The target is a MORN repeat variant from Mobiluncus mulieris.

Target sequence: MKTIDGNREVSYYDTGQVQHESWWYCGHFHRIDGPAVINYDQNGHVRSKQWYRYGLLHREDGPALTLYDKDGQVASEAWFKNGILTTPTLDPTSVR

Starting antibody Fv, with VH and VL each numbered sequentially: VH: QVQLVQSGAEVKKPGASVKVSCKASGYTFTVYYIHWVRQAPGQGLEWMGYIFPGVGITKYNEKFRGKATMTSDTSASTAYMELSSLRSDDTAVYYCARQADGTLALGYWGQGTTVTVSS VL: DIVMTQSPSTLSASVGDRVTITCKASQDISKYLAWYQQKPGKAPKLLISDATTLQSGVPSRFSGSGSGTEFTLTISSLQPDDFATYFCQQQQGYPSTFGQGTKLEIK

Structure prediction before any mutation:
């Protein structure tokens, strides 16, 4: 697919702060050069980032999904390629 | 063993509402869409919309806008669909479904919830 | 909305027959077409994703072909377990839409 990002949409909490940003192509999450979904808490802190290609979680150079705890620390990561969970290339003793 | 288990059958009168649940297990609930599909008696399948749990992003088939409300509870790994202002033509089996790995196609289905609307 | 038209609506066939079910999209949906089998009282079962990709556990007598606007599900040698209703679904665009179904009956 040519390098076309999806159309950006923003939603807001009732307080007016950004709740999430999403990029859409033909009704599917899609973004080439960054996460296609970014979710924020009510204080403006990022709670999740997700990379998608045409509705499928996908990222070449890192986790396609990152969840953050309330302190801004990474709570969970997952690697996907074309919607399939993968194992990152890490220390030989690492397991999924 | 991805599993979607739906709430039991419901019998309702016109004008009432119903909330169908879909409890997920065997995978990370917050990283996959949950779709809702209905099937009226003797009829084909209709896509109603989806929810992306946790974030709560939804997309509705316009036909069901205002009829269906999709929500989720990530702590319970459960998606919900509420149907309001029920009419007799809302009688159907309602399914939740998740994509199969590596595709948008729906590979995992709940067993279905029959909602019957009669006076 | 993208309209999916299946043909035939009903198909009578015998065990061992080769059967073909066709699904036509009202606009180009690329490869984003799935085929499902449904038996009475049960949820649909995914057979084919992305027009041609056979799902795990589905017998090799099932195959899918096509792209763009015309798609075919083929059962090369019909077995007793294959009598069911078949649906196509597109997920190129929203709302996602299903064909009206093809009921495959024993002759």
């Amino acid at each position: 697919m040519k390098t076309i990002d999806g159309n950006r949409e923003v939603s807001y909490y009732d307080t007016g702060q950004v709740q999430h940003e999403s990029w859409w192509y033909c009704g599917h999450f899609h973004r080439i050069d960054g996460p296609a979904v970014i979710n924020y808490d009510q204080n403006g802190h990022v709670r999740s980032k997700q990379w998608y290609r045409y509705g499928l979680l996908h990222r070449e150079d890192g986790p396609a999904l990152t969840l953050y705890d309330k302190d801004g620390q990474v709570a969970s990561e997952a690697w996907f390629k074309n919607g399939i969970l993968t194992t990152p290339t890490l220390d030989p003793t690492s397991v999924r | 063993q991805v599993q979607l288990v739906q709430s039991g059958a419901e019998v309702k009168k016109p004008g009432a509402s119903v909330k169908v649940s879909c409890k997920a297990s065997g995978y990370t609930f917050t990283v996959y869409y949950i779709h809702w599909v209905r099937q009226a008696p003797g009829q084909g399948l209709e896509w109603m919309g989806y929810i992306f749990p946790g974030v709560g992003i939804t997309k509705y088939n316009e036909k069901f806008r205002g009829k269906a409300t999709m929500t989720s509870d990530t702590s319970a790994s459960t998606a919900y669909m509420e149907l309001s202002s029920l009419r007799s033509d809302d009688t159907a089996v309602y399914y939740c479904a998740r994509q199969a790995d590596g595709t948008l196609a729906l590979g995992y289905w709940g067993q279905g919830t029959t909602v019957t609307v009669s006076s | 909305d993208i309209v999916m038209t299946q043909s035939p609506s009903t198909l009578s066939a015998s065990v061992g027959d080769r059967v073909t079910i066709t699904c036509k999209a009202s606009q180009d949906i690329s490869k984003y077409l799935a085929w499902y089998q449904q038996k009475p009282g049960k949820a649909p079962k995914l057979l084919i994703s992305d027009a041609t990709t056979l799902q795990s556990g589905v017998p090799s007598r099932f195959s899918g072909s096509g792209s763009g606007t015309e798609f075919t599900l083929t059962i090369s040698s019909l077995q007793p377990d294959d009598f069911a209703t078949y649906f196509c679904q597109q997920q190129q665009g929203y709302p996602s839409t299903f064909g009206q179904g093809t009921k495959l009956e024993i002759k």

All structures here are predicted, and each effect on binding is judged from computed interface scores rather than measured.

The variant VL Gln91→Tyr ranks about level with the starting design. In CDR-L3, the backbone of Gln91 forms a hydrogen bond to His28, in a loop of the target. Tyrosine only grazes that histidine, so its ring adds no substantial packing. The loss of the hydrogen bond has no evident cost, which suggests that the interface depends little on it. The starting design remains the parent sequence.

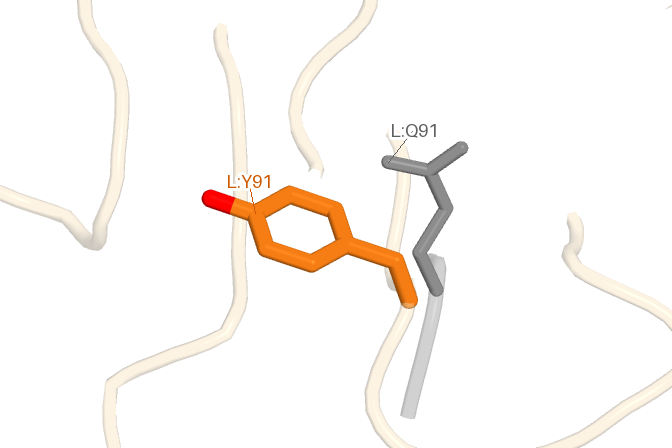
VL Gln91→Tyr is shown with the old side chain in gray and the new one in orange; target residues, blue in the close-ups, are too distant to be drawn here. The close-ups each come from a single predicted structure, whose polar contacts are dashed; the text goes by what most predictions agree on, which may be fewer bonds.

With VH Val55→Thr, predicted affinity is essentially unchanged. This CDR-H2 valine rests against Asn39 in a target strand. Threonine has nearly the same shape, with a hydroxyl in place of one methyl group, and lightly touches target Asn39, Ser48, Gln50 and Leu67. Elsewhere, the backbone of VL Gln92 gains a hydrogen bond to target His28. These changes bring no net advantage, and the mutation is not kept.

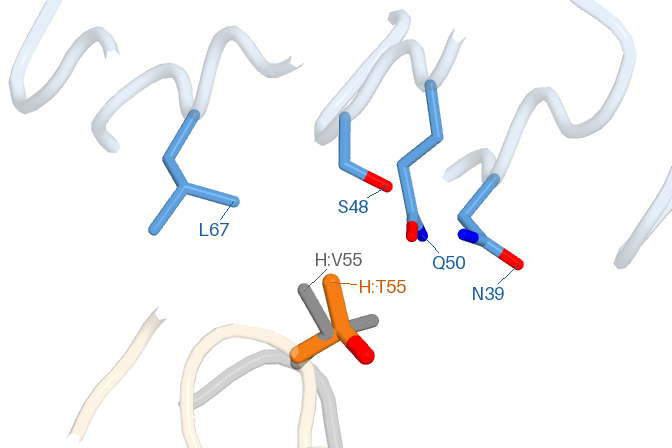
VH Val55→Thr is shown with target Asn39, Ser48, Gln50 and Leu67, the parent being superimposed on the variant's pose.

VL Gln91→Asn comes out neither ahead nor behind in the prediction. The shorter amide preserves the hydrogen bond to target His28, as is reasonable for a bond made through the binder's backbone. In CDR-H3, however, VH Gly102 loses its main-chain hydrogen bond with target Gly83. The contacts do not explain why that loss is tolerated. The parent sequence stays as it is.

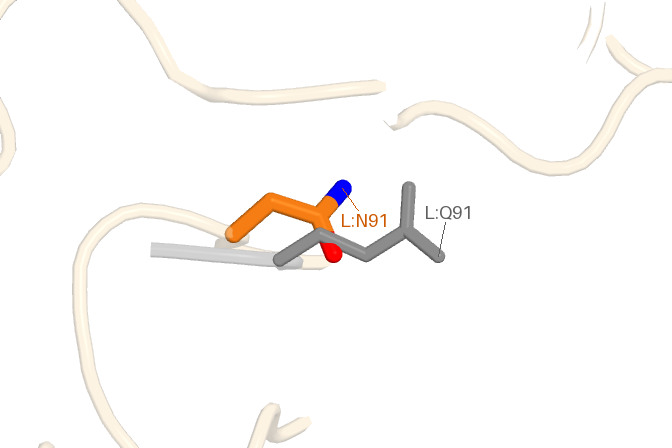
VL Gln91→Asn is shown with no target residue near enough to be drawn.

VH Leu104→Tyr ranks far worse than the parent sequence. From CDR-H3, the leucine packs against target His28, Gly55 and Leu56, bridging two loops with a compact nonpolar side chain. With tyrosine, the antibody cannot be placed reliably on the target. A longer, rigid ring with a polar tip may fit this space poorly, although there are no trustworthy new contacts to confirm it. Leucine is retained.

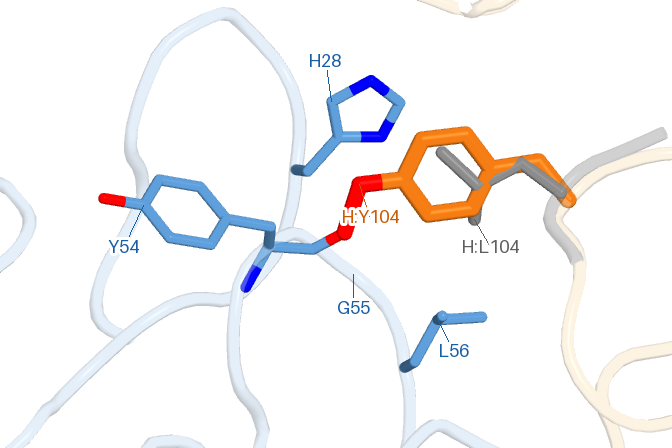
VH Leu104→Tyr is shown beside target His28, Tyr54, Gly55 and Leu56.

With VH Val31→Phe, predicted affinity rises. The valine, in CDR-H1, lies against target Leu57 and Leu65. Phenylalanine gives up the packing on Leu57, keeps Leu65 and reaches target Ala78 and Phe80. These residues form a hydrophobic patch running from the strands into a loop, and the gain probably arises because a broad aromatic ring covers more of it than valine can. This variant becomes the parent sequence.

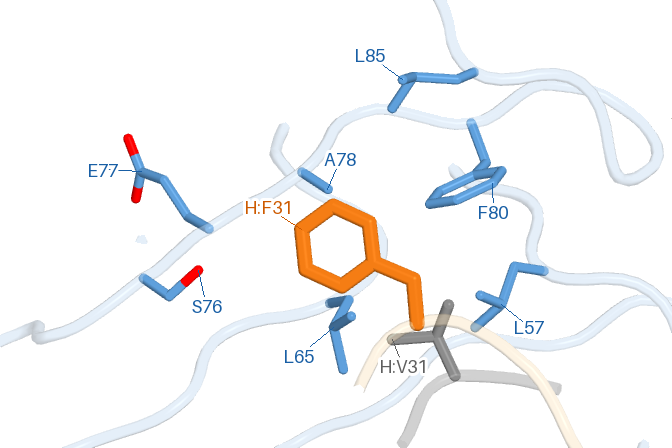
VH Val31→Phe is shown with target Leu57, Leu65, Ser76, Glu77, Ala78, Phe80 and Leu85.

VH Val55→Thr, now made alongside VH Phe31, is superior by the score. Once again, packing on target Asn39 gives way to light contact with Asn39, Ser48, Gln50 and Leu67, a largely polar group that may suit a hydroxyl. This time VL Tyr32 gains packing against target His28, while VL Tyr94 loses its packing on target Gly27. The same local contacts brought no benefit in the starting design, so the gain seems to depend on the sequence background, perhaps through the way the whole Fv settles. The parent sequence now carries both VH Phe31 and VH Thr55.

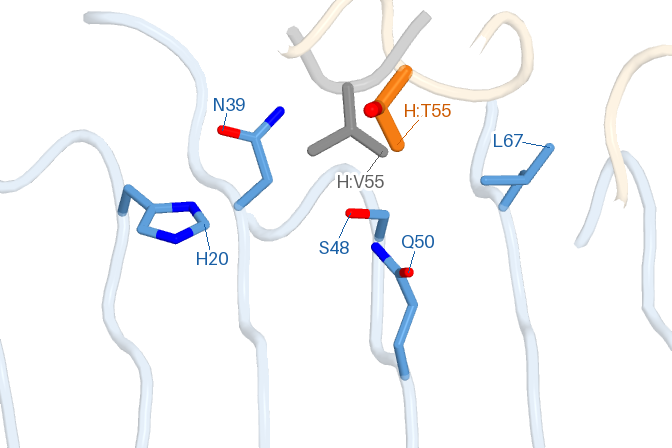
VH Val55→Thr is shown among target His20, Asn39, Ser48, Gln50 and Leu67.

VL Gln92→Glu comes out far behind in the prediction. In the parent sequence, this CDR-L3 glutamine forms a hydrogen bond to the backbone of target Cys26; the variant has no dependable binding arrangement. Glutamate is similar in size, but it is charged and lacks the amide's hydrogen-bond donor. If the partner is a backbone carbonyl, a carboxylate would be a poor match for it. The mutation is discarded.

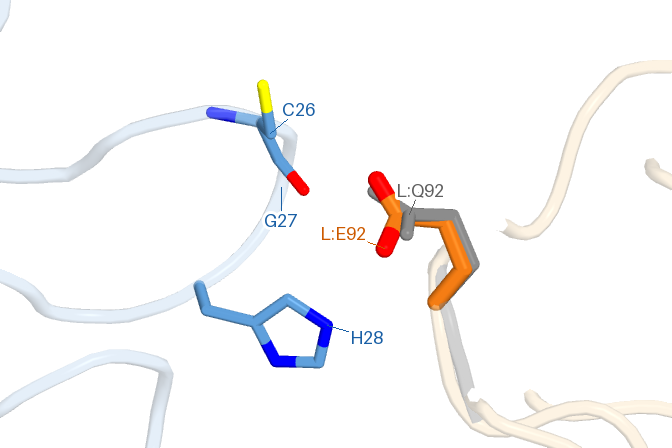
VL Gln92→Glu is superimposed on the parent's pose, next to target Cys26, Gly27 and His28.

For VH Gly54→Arg, predicted affinity falls sharply. The CDR-H2 glycine just brushes target Leu67, and with arginine the model finds no convincing placement for the antibody. A long, charged side chain may be hard to accommodate beside that nonpolar residue. The CDR may also need a backbone conformation that glycine adopts more easily than other residues. Glycine stays.

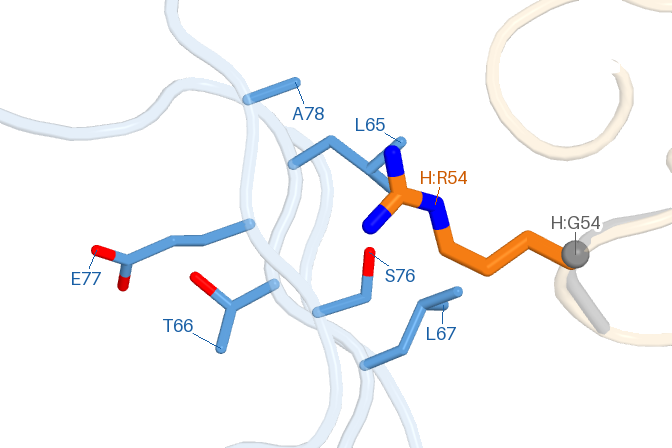
VH Gly54→Arg is overlaid on the parent's pose, with target Leu65, Thr66, Leu67, Ser76, Glu77 and Ala78.

The variant VH Ile57→Ser is markedly inferior by the score. This CDR-H2 isoleucine lay against target His20, Trp24 and Phe29 in the starting design and now packs against target Asn39. With serine, the geometry of the complex is uncertain. Although a hydroxyl might seem a natural partner for asparagine, the mutation removes most of the side chain's bulk, which probably supplies the useful contact. The parent sequence keeps isoleucine.

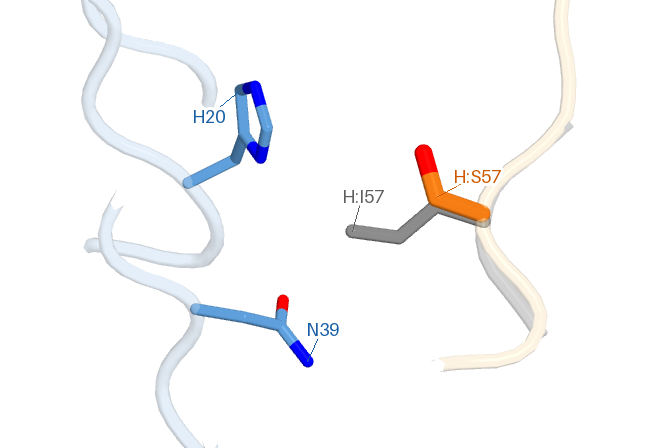
VH Ile57→Ser is placed in the parent's pose, beside target His20 and Asn39.

VH Lys59→Trp ranks much worse. The lysine, in CDR-H2, sits near target Lys2, where the two positive charges could repel. Tryptophan removes that pairing but makes only glancing contact with target His28, and VH Ile57 loses its packing against target Asn39. A plausible reading is that the bulky ring disturbs the seating of CDR-H2 at a cost greater than any electrostatic relief. The mutation is not carried forward.

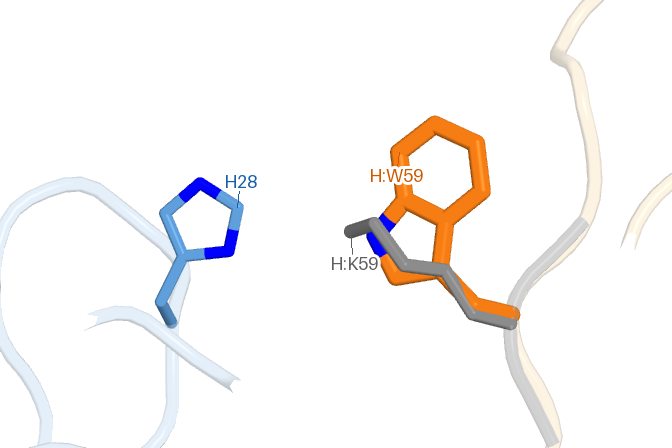
VH Lys59→Trp is shown with target His28, the parent being overlaid on the variant's pose.

With VH Thr55→Asn, predicted affinity falls steeply. Threonine's light contacts with target Asn39, Ser48, Gln50 and Leu67 give way to a complex that cannot be modelled with confidence. Polarity alone therefore seems insufficient here. Valine and threonine both branch at the β-carbon, whereas asparagine does not, and that compact shape may help CDR-H2 fit against the strands. Threonine is kept.

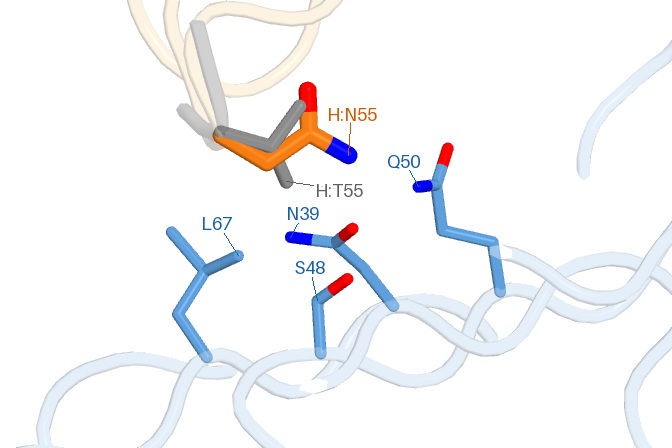
VH Thr55→Asn is superimposed on the parent's pose, facing target Asn39, Ser48, Gln50 and Leu67.

VH Thr55→Gln is far inferior to the parent sequence by the score. Glutamine could in principle reach further toward the polar target residues that threonine skims, but no reliable arrangement emerges. Amides of both lengths fare badly, supporting the inference that small size and branching matter more at this position than added hydrogen-bonding groups. The parent sequence is unchanged.

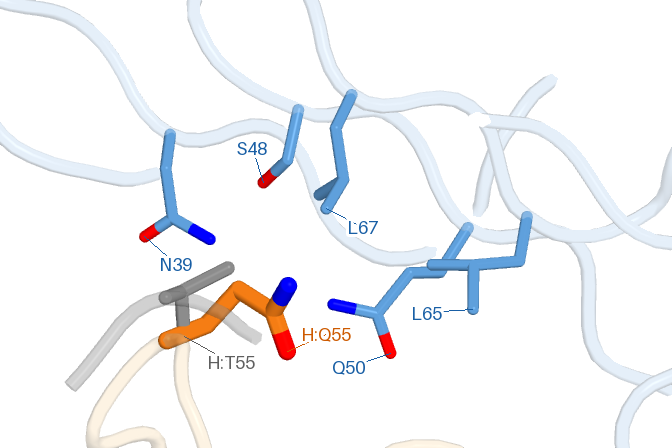
VH Thr55→Gln is shown with target Asn39, Ser48, Gln50, Leu65 and Leu67.

The mutation VH Asp101→Phe puts the design far behind in the prediction. This CDR-H3 aspartate makes only marginal contact with target Gly83 and Ile84. An aromatic ring might be expected to suit the nonpolar isoleucine, yet the variant's position on the target is unresolved. The sparse contacts do not explain so large a loss; aspartate may help shape its own loop or favor exposure to water. It is retained.

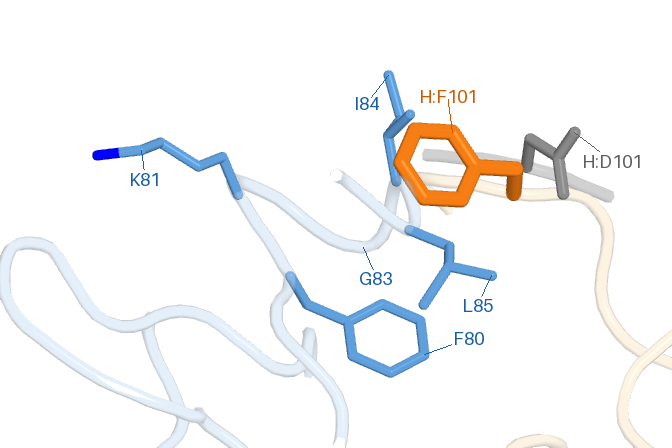
VH Asp101→Phe is overlaid on the parent's pose, near target Phe80, Lys81, Gly83, Ile84 and Leu85.

VH Tyr33→His leaves predicted affinity about the same. In the parent sequence, this CDR-H1 tyrosine forms a hydrogen bond to Tyr52 in a target strand. The shorter histidine only just reaches that residue and loses the bond. This suggests that the bond contributes little on balance and that a smaller polar aromatic ring can serve. With no gain, the mutation is not adopted.

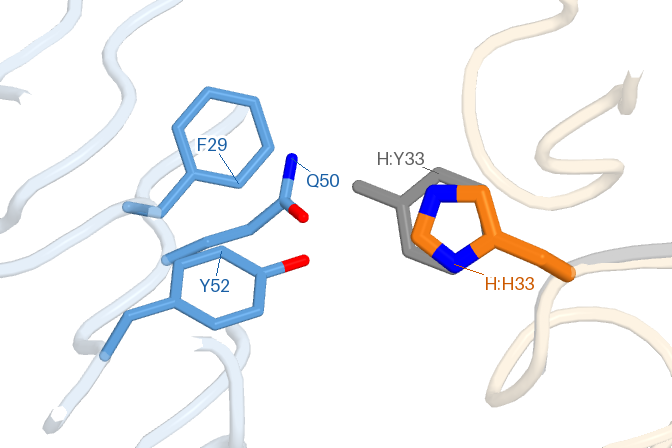
VH Tyr33→His is shown beside target Phe29, Gln50 and Tyr52.

VH Gly102→Ser ranks far worse. This CDR-H3 glycine pairs with target Gly83 through a hydrogen bond between their backbones, and the serine variant yields no credible model of the complex. Loss of the bond alone is an unlikely explanation, since VL Gln91→Asn lost it without penalty in the starting background. More probably, the added side chain crowds the close approach or alters the loop's conformation. Glycine remains.

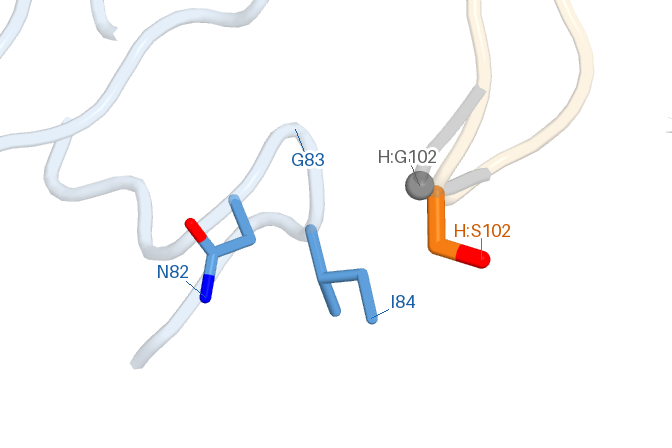
VH Gly102→Ser is placed in the parent's pose, with target Asn82, Gly83 and Ile84.

The best design is VH Val31→Phe + VH Val55→Thr. It ranks far better than the starting design, and its interface is predicted with confidence.

Final sequence: VH: QVQLVQSGAEVKKPGASVKVSCKASGYTFTFYYIHWVRQAPGQGLEWMGYIFPGTGITKYNEKFRGKATMTSDTSASTAYMELSSLRSDDTAVYYCARQADGTLALGYWGQGTTVTVSS VL: DIVMTQSPSTLSASVGDRVTITCKASQDISKYLAWYQQKPGKAPKLLISDATTLQSGVPSRFSGSGSGTEFTLTISSLQPDDFATYFCQQQQGYPSTFGQGTKLEIK

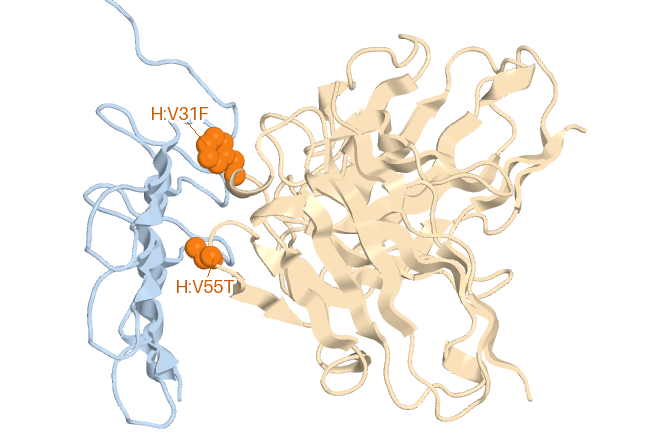
The whole final complex is shown with the target in pale blue, the binder in pale orange and the side chains from VH Val31→Phe + VH Val55→Thr as orange spheres.

Against this target, the predictions favor a large hydrophobic ring at VH position 31, where phenylalanine finally covers target Leu65, Ala78, Phe80 and Leu85. VH Tyr32 adds packing on target Phe80, and VH Phe52 on target Gln50 and Leu65, although neither is tested by mutation. Near target Asn39, they favor β-branched residues: isoleucine at VH position 57 and, once VH Phe31 is present, threonine at VH position 55. Along the target's loops, they favor VH Leu104 against Leu56, a neutral amide at VL position 92 for the backbone of Cys26, and VH Gly102 beside Gly83. VL position 91 and VH position 33 tolerate the replacements tried, without gain.

The predictions argue against replacing VH Gly54 or Gly102, shrinking VH Ile57 to serine, putting an amide at VH position 55, or introducing a negative charge at VL position 92. They also disfavor the large aromatic residues tried at VH positions 59, 101 and 104. Among these variants, added bulk raises predicted affinity only at VH position 31, where a hydrophobic surface of the target lies ready to receive it.